Researcher: The target is a cysteine rich repeat protein from Paracoccaceae: MRRIFGLQGLALAAMLVAQATYARADMMTACSSEVARYCANVSEGRGRVSACLASYMGQLGAACRPEVQAVGKSRLTPSYVRKVFNPAFRLALPQVCTGPAAQYCPGMTPGEGRVFACLYAYSDRVGKTCSDAAQVALKQVQ

The starting minibinder is: GPSPEQIRAAKAALRKIMRQLDIVPPPDDDDEDDPPEVKLIRKMMRVLANGDDEEEFRRLLEEYMRDFPPQ

This is the structural model for those sequences.
Amino acid sequence: MRRIFGLQGLALAAMLVAQATYARADMMTACSSEVARYCANVSEGRGRVSACLASYMGQLGAACRPEVQAVGKSRLTPSYVRKVFNPAFRLALPQVCTGPAAQYCPGMTPGEGRVFACLYAYSDRVGKTCSDAAQVALKQVQ
Amino acid sequence: GPSPEQIRAAKAALRKIMRQLDIVPPPDDDDEDDPPEVKLIRKMMRVLANGDDEEEFRRLLEEYMRDFPPQ
């Protein structure tokens, strides 16, 4: 009885994990130096730190990069956010985001997909107008 | 309904996933394009992040087990 219920609990847990992620290590541990270097001012939660790391995808070390890529492949990452984990796409920057991008994402070229990863990372600071416009733009990209 | 062991296992699995993905708490909104199973998992994660209301979590887990049974 207890062993059967335990097996059902383990099967349920394994199924949830399989649906959610391919991550093999704790991203925050594997990316601790990159977080400190590139994302120190980003609030934790809602995928903000991982989006910030994605905006620096080409500069991530070998232990960190696969963990950030795994976030982009997870079914639990909202589909509109998943696009920001593939920095090669281009998307016109909403006009209302020009100021916030200059403030929070200096050195990133408007129109590059990485800007949207950075705006999501600072979504608690860029203002609702920019955040909503960026989300709408991301949802329209194939 | 789900057993105490199933509830504990589900909570442990969801908390681990939330840490691994840096989604404690998870995003506030759902994407209309997300599968129903994913939306239900995200609802359970929100309950855990927002005080772990036992009755609400049990109800959602029961719905999950009914609609998406293990293979």

Modeller: All structures and binding outcomes here are computed, not measured.

Researcher: What does R19M+E37I do?

Modeller: Predicted binding is unchanged, so the starting design stays. Binder Arg19, in helix 1, only grazes target Asp26, and methionine finds no lasting partner. In helix 2, isoleucine rests against target Gln19 just as glutamate does.

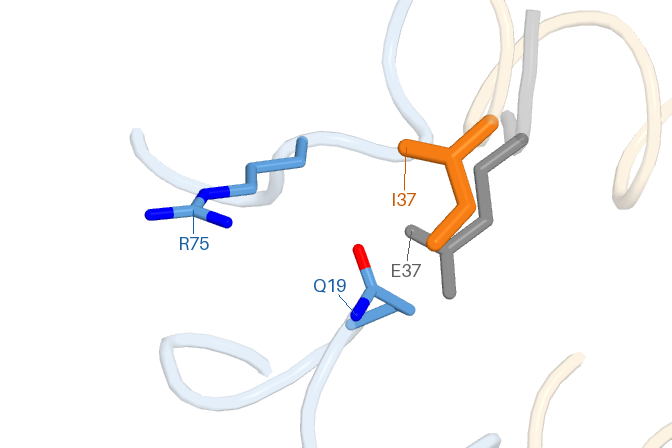
E37I near target Gln19 and Arg75, with the old side chain gray, the new one orange and target residues blue. Each close-up shows one of several predicted models, with close polar atoms joined by dashes; only those that persist from model to model count as bonds in the text.

Researcher: And I17L+P35E?

Modeller: Computed binding goes up, making this the best design so far. In helix 1, leucine keeps target Val17 and Ala20 and trades Leu16 for Leu76. Replacing the loop proline with glutamate turns a faint contact with target Arg75 into a salt bridge, and binder Glu37 pairs with that arginine too. Either change could be responsible.

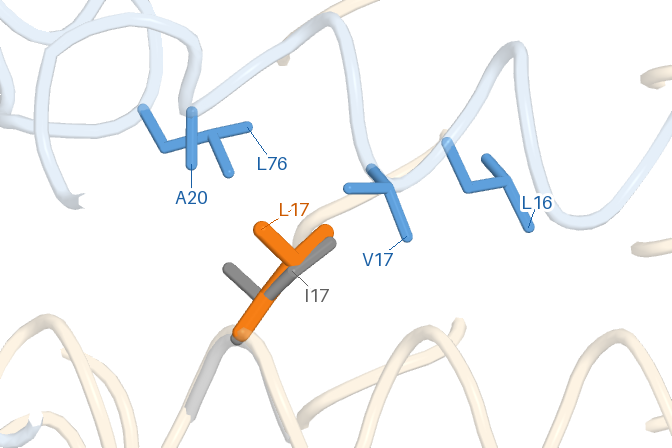
I17L with target Leu16, Val17, Ala20 and Leu76.

Researcher: What about P27I+M45I?

Modeller: This mutant is inferior by the score. The binder's loop residue Pro27 lies against target Arg46 and Pro78, whereas isoleucine here holds neither, and binder Pro25 and Asp28 lose their bonds to Arg46. Position 45, in helix 2, only brushes target Leu76 either way.

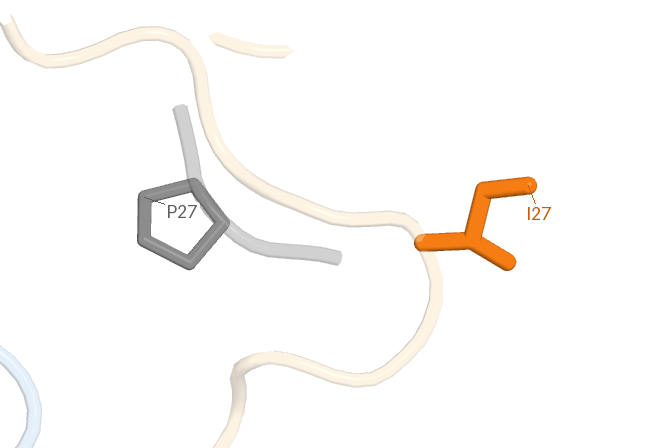
P27I, with the old binder laid onto the new pose.

Researcher: How does L21H+P70D fare?

Modeller: Predicted binding is reduced. Binder Leu21, ending helix 1, nestles against target Val71, Ser74 and Leu76; the more polar histidine makes only glancing contacts. Near the binder's tail, aspartate gives up proline's contact with target Met15. Both changes plausibly cost nonpolar packing, and loop bonds to target Arg46 also disappear.

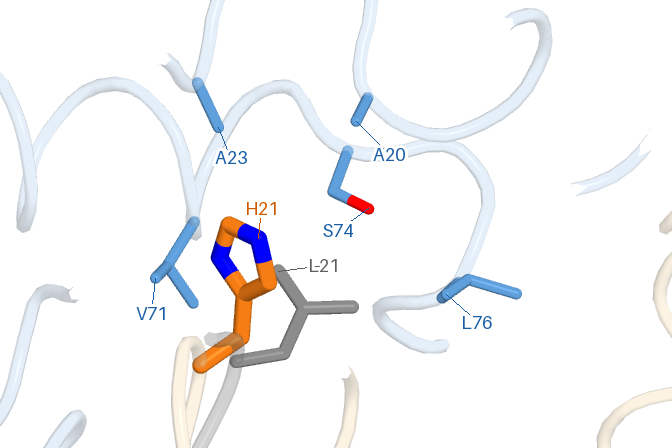
L21H with target Val71, Ser74 and Leu76.

Researcher: What happens with D29L+V38T?

Modeller: It is expected to be a weaker binder. Leucine in the loop cannot make aspartate's hydrogen bond to target Gln135. In helix 2, threonine keeps valine's contact with target Leu76 but not Arg75, and binder Glu37 loses its salt bridge there.

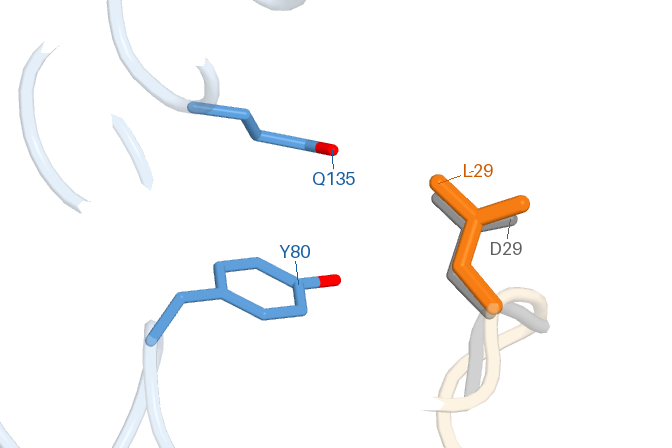
D29L with target Tyr80 and Gln135.

Researcher: And A9T+D31N?

Modeller: Computed binding goes down. Alanine in helix 1 sits snugly on target Gly9, while the branched threonine makes looser contact, perhaps for lack of room. In the loop, asparagine keeps aspartate's hydrogen bond to target Ser79 but loses the one to Tyr80's backbone.

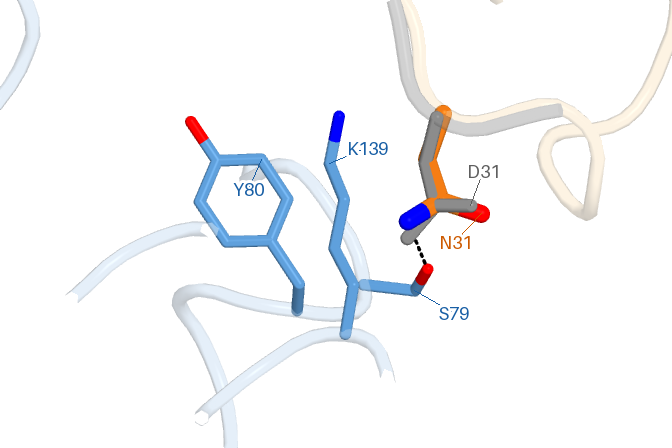
D31N with target Ser79, Tyr80 and Lys139.

Researcher: What do the aromatics in L21F+I23W do?

Modeller: They reduce predicted binding. Phenylalanine retains target Val71 and Ser74 but loses Leu76. Tryptophan in the loop adds target Gly45 to isoleucine's Arg46 contact, yet binder Pro25 loses its backbone bond to Arg46, and binder Asp22 approaches the like-charged target Glu44. The extra bulk may displace the loop.

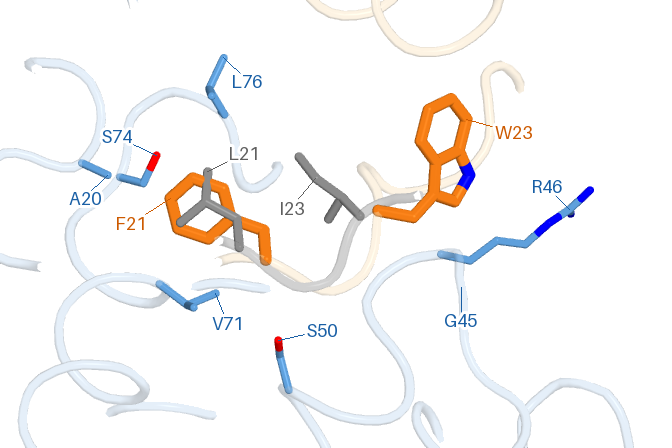
L21F+I23W with target Gly45, Arg46, Val71, Ser74 and Leu76.

Researcher: How about L21Y+R42L?

Modeller: By the score, it is inferior. Tyrosine hydrogen-bonds to target Thr21 but leaves Ser74 and Leu76, and the binder shifts. In helix 2, leucine touches target Leu76 but cannot supply arginine's hydrogen bond to its backbone.

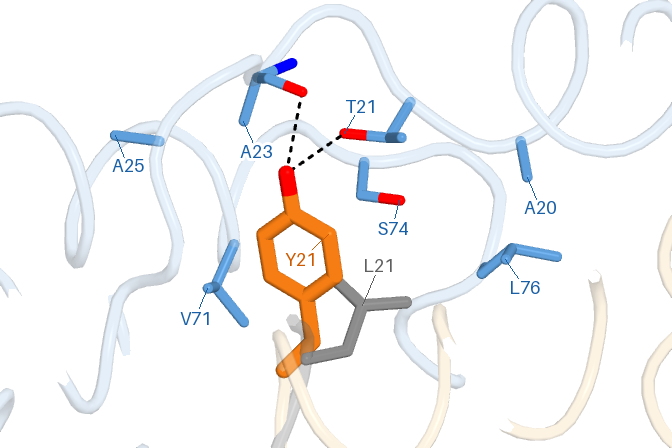
L21Y with target Thr21, Val71, Ser74 and Leu76.

Researcher: And L21F+P27D?

Modeller: Computed binding falls sharply. Phenylalanine now abandons leucine's site for target Arg24. Aspartate in the loop forms a salt bridge with target Arg46 but loses proline's contact with Pro78, and helix 1 loses contact with target Gly9 and Ala20. The new charge pair apparently cannot offset the lost packing.

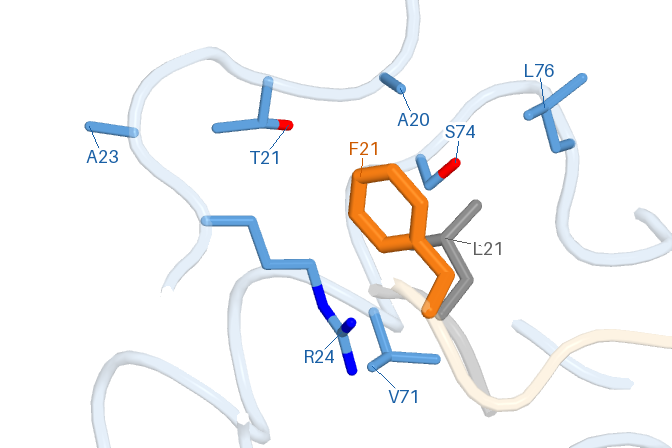
L21F with target Arg24, Val71, Ser74 and Leu76.

Researcher: What comes of Q6I+D22G?

Modeller: A weaker binder is predicted. Position 6, in helix 1, skims the target either way. The binder's loop residue Asp22 hydrogen-bonds to the target backbone at Gly45 and from Gly47 to Ser50, and leans on Met27. Glycine keeps only faint contacts, the likelier cause.

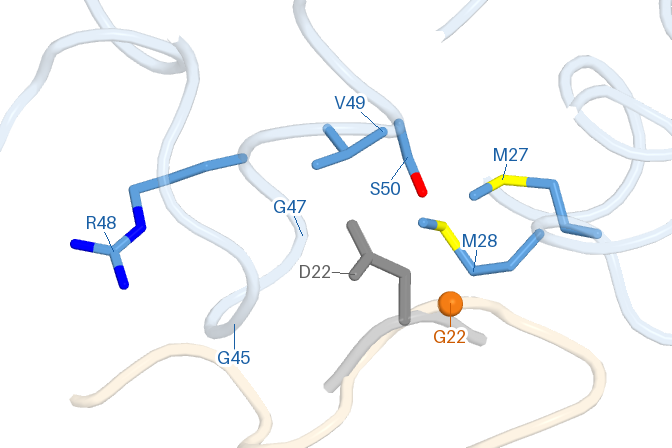
D22G with target Met27, Gly45 and Gly47 through Ser50.

Researcher: What about A9S+D22Q+V24N+D34Q?

Modeller: Predicted binding is improved, and this becomes the best design so far. Serine still fits against target Gly9. Gln22 gives up most of aspartate's hydrogen bonds but keeps the backbone link to target Gly47 and lies against Met27 and Met28. Also in the binder's loop, position 24 stays peripheral and Gln34 loses a bond to target Ser79. Binder Arg19 settles against target Asp26. Better packing may outweigh the lost bonds, but no change is isolated.

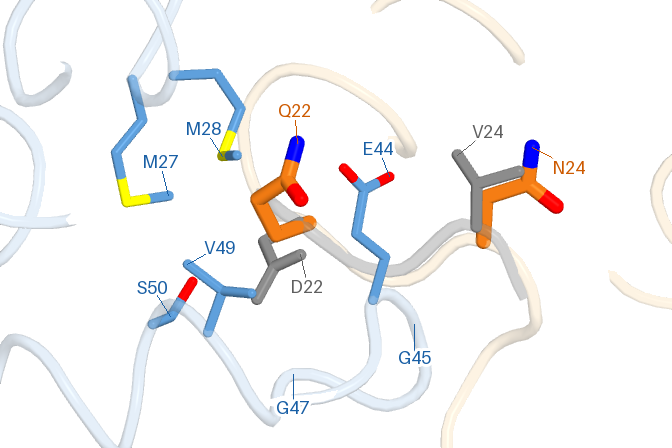
D22Q+V24N with target Met27, Met28, Gly45 and Gly47.

Researcher: And going back to aspartate, in Q22D+D30E?

Modeller: Computed binding goes down. Asp22 regains hydrogen bonds to the target backbone but loses Met28. Further along the loop, glutamate gives up Asp30's contact with target Tyr80 and its salt bridge to Lys139, leaving a backbone hydrogen bond. More hydrogen bonds do not guarantee a better prediction.

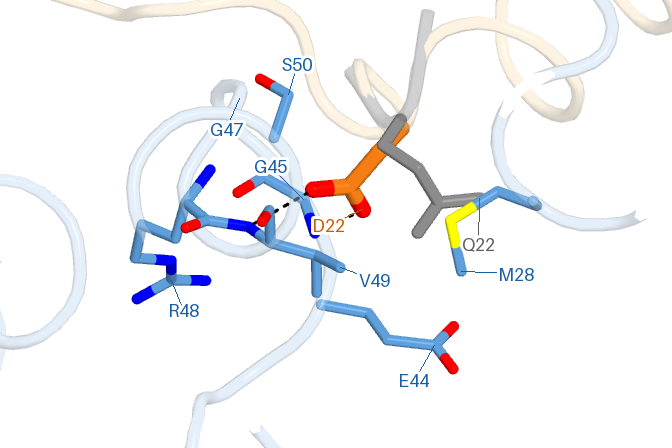
Q22D with target Met28, Gly45, Gly47 and Val49.

Researcher: What does Q22K+E37N give?

Modeller: It is far inferior by the score, with no reliable placement on the target, so the new contacts are unknown. Asparagine cannot keep Glu37's salt bridge to target Arg75, and lysine may sit poorly beside the target's methionines.

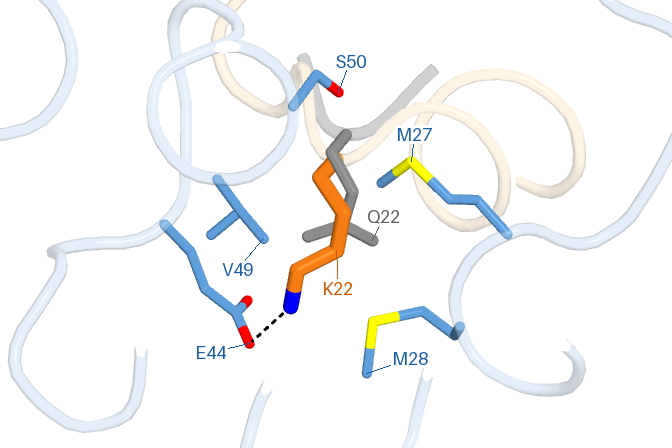
Q22K with target Met27, Met28 and Glu44.

Researcher: And S3K+L14K+P27R+V38L?

Modeller: Predicted binding is greatly reduced, and again the binder's position is uncertain. Ser3, near the binder's start, has no stable partner, but Leu14 in helix 1 covers target Leu16, Pro27 meets target Arg46, and Val38 meets target Arg75 and Leu76. Lysine on a greasy patch and arginine beside arginine are plausible culprits.

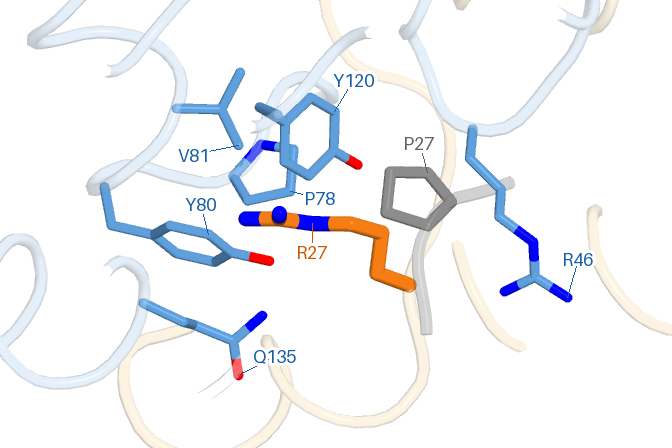
P27R laid onto the earlier design's pose, with target Arg46, Pro78 and Tyr80.

Researcher: How does L21I+Q22V+D31K+E37Q do?

Modeller: It is expected to bind much more weakly. The binder shifts, and isoleucine keeps target Leu76 but loses Val71 and Ser74. Valine forfeits the target methionines and the Gly47 bond, while neutral Gln37 loses the bridge to target Arg75. Position 31 has no lasting contact before or after.

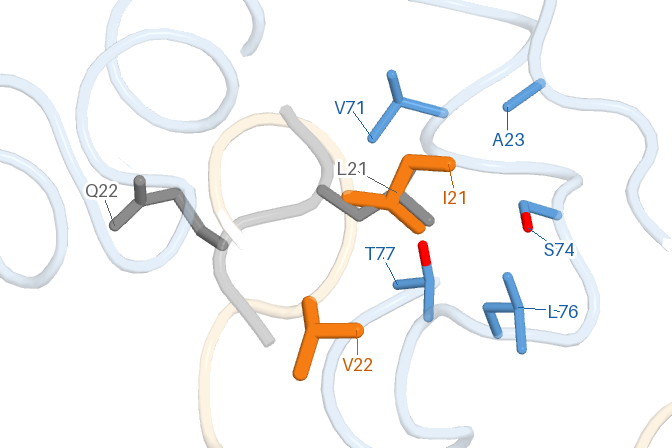
L21I+Q22V with target Ala23, Val71 and Leu76, the old binder laid onto the new pose.

Researcher: What about L17F+N24V?

Modeller: Computed binding drops steeply, and no dependable pose emerges. Binder Leu17 fits against target Val17 and Ala20, where a ring may be too bulky. Position 24 merely grazes the target and holds valine in earlier designs, which points toward phenylalanine without proving it.

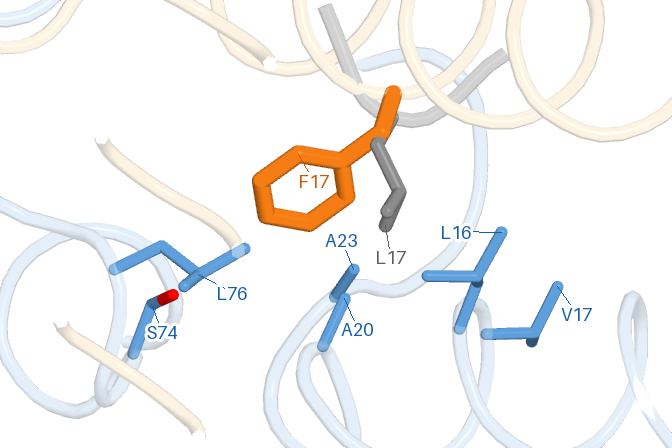
L17F with target Leu16, Val17, Ala20 and Leu76.

Researcher: And P27I+L60E?

Modeller: This mutant is superior by the score and becomes the best design so far. Isoleucine keeps proline's contacts with target Arg46 and Pro78 and adds Gly47, Thr77 and Val81. Position 60, in helix 3, stays off the interface. The wider packing may help, but P27I also appears in an earlier mutant with reduced predicted binding, so its effect seems to depend on the surrounding sequence.

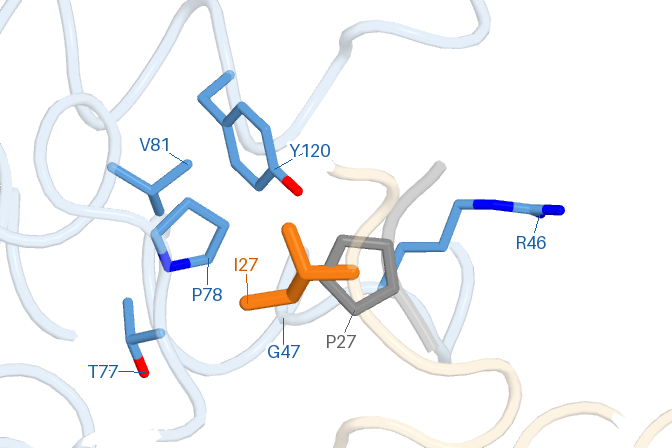
P27I with target Arg46, Gly47, Thr77, Pro78 and Val81.

Researcher: What does E5Y+L17A+L61V+Y64W do?

Modeller: Predicted binding is reduced by a large margin. In helix 1, tyrosine loses glutamate's hold on target Phe5, Gly6 and Gly9, and alanine no longer reaches target Val17. In helix 3, valine loses target Leu12, while tryptophan keeps Leu12 and Met15 but loses Leu16. The grip on this target helix loosens in several places.

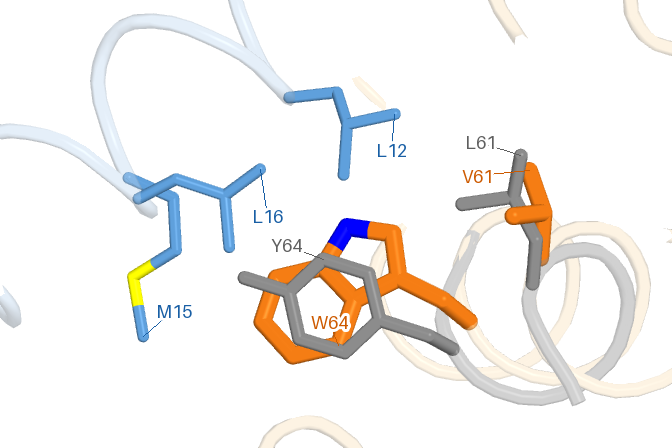
L61V+Y64W with target Leu12, Met15 and Leu16.

Researcher: Which design is best overall?

Modeller: The one carrying I17L+P35E, A9S+D22Q+V24N+D34Q and P27I+L60E. It is expected to be a much stronger binder than the start, with a confidently modelled interface: GPSPEQIRSAKAALRKLMRQLQINPPIDDDDEDQEPEVKLIRKMMRVLANGDDEEEFRRELEEYMRDFPPQ

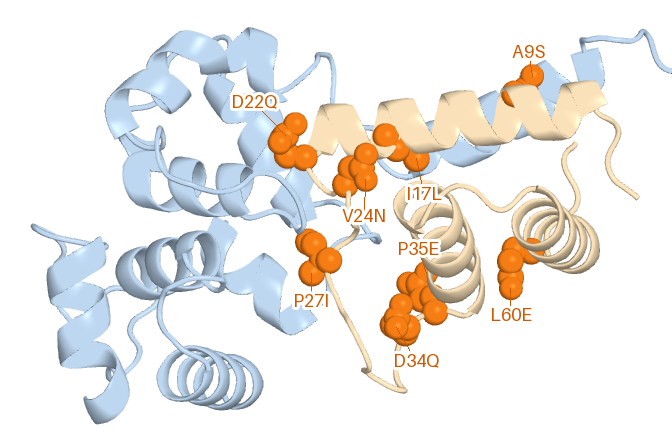
The final complex, with the target pale blue, the binder pale orange and side chains that differ from the start as orange spheres.

Researcher: What does this target want from a binder?

Modeller: The predictions favor nonpolar cover for the target helix from Leu12 to Ala20, supplied by binder Leu14, Leu17, Ile41, Leu61, Tyr64 and Met65, with a small residue at position 9 facing target Gly9. They favor leucine at binder position 21, by target Val71, and glutamine at 22, by target Met27 and Met28. Binder position 27 suits proline or, in the right setting, isoleucine against target Arg46 and Pro78.

Polar partners complete the modelled interface: binder Asp28 for target Arg46, Glu35 and Glu37 for target Arg75, Arg19 for target Asp26, and Arg42 for the backbone of target Leu76. The predictions disfavor rings at binder positions 17 and 21, glycine at 22, and positive charges at 14, 22 and 27, though every such change is seen only alongside others.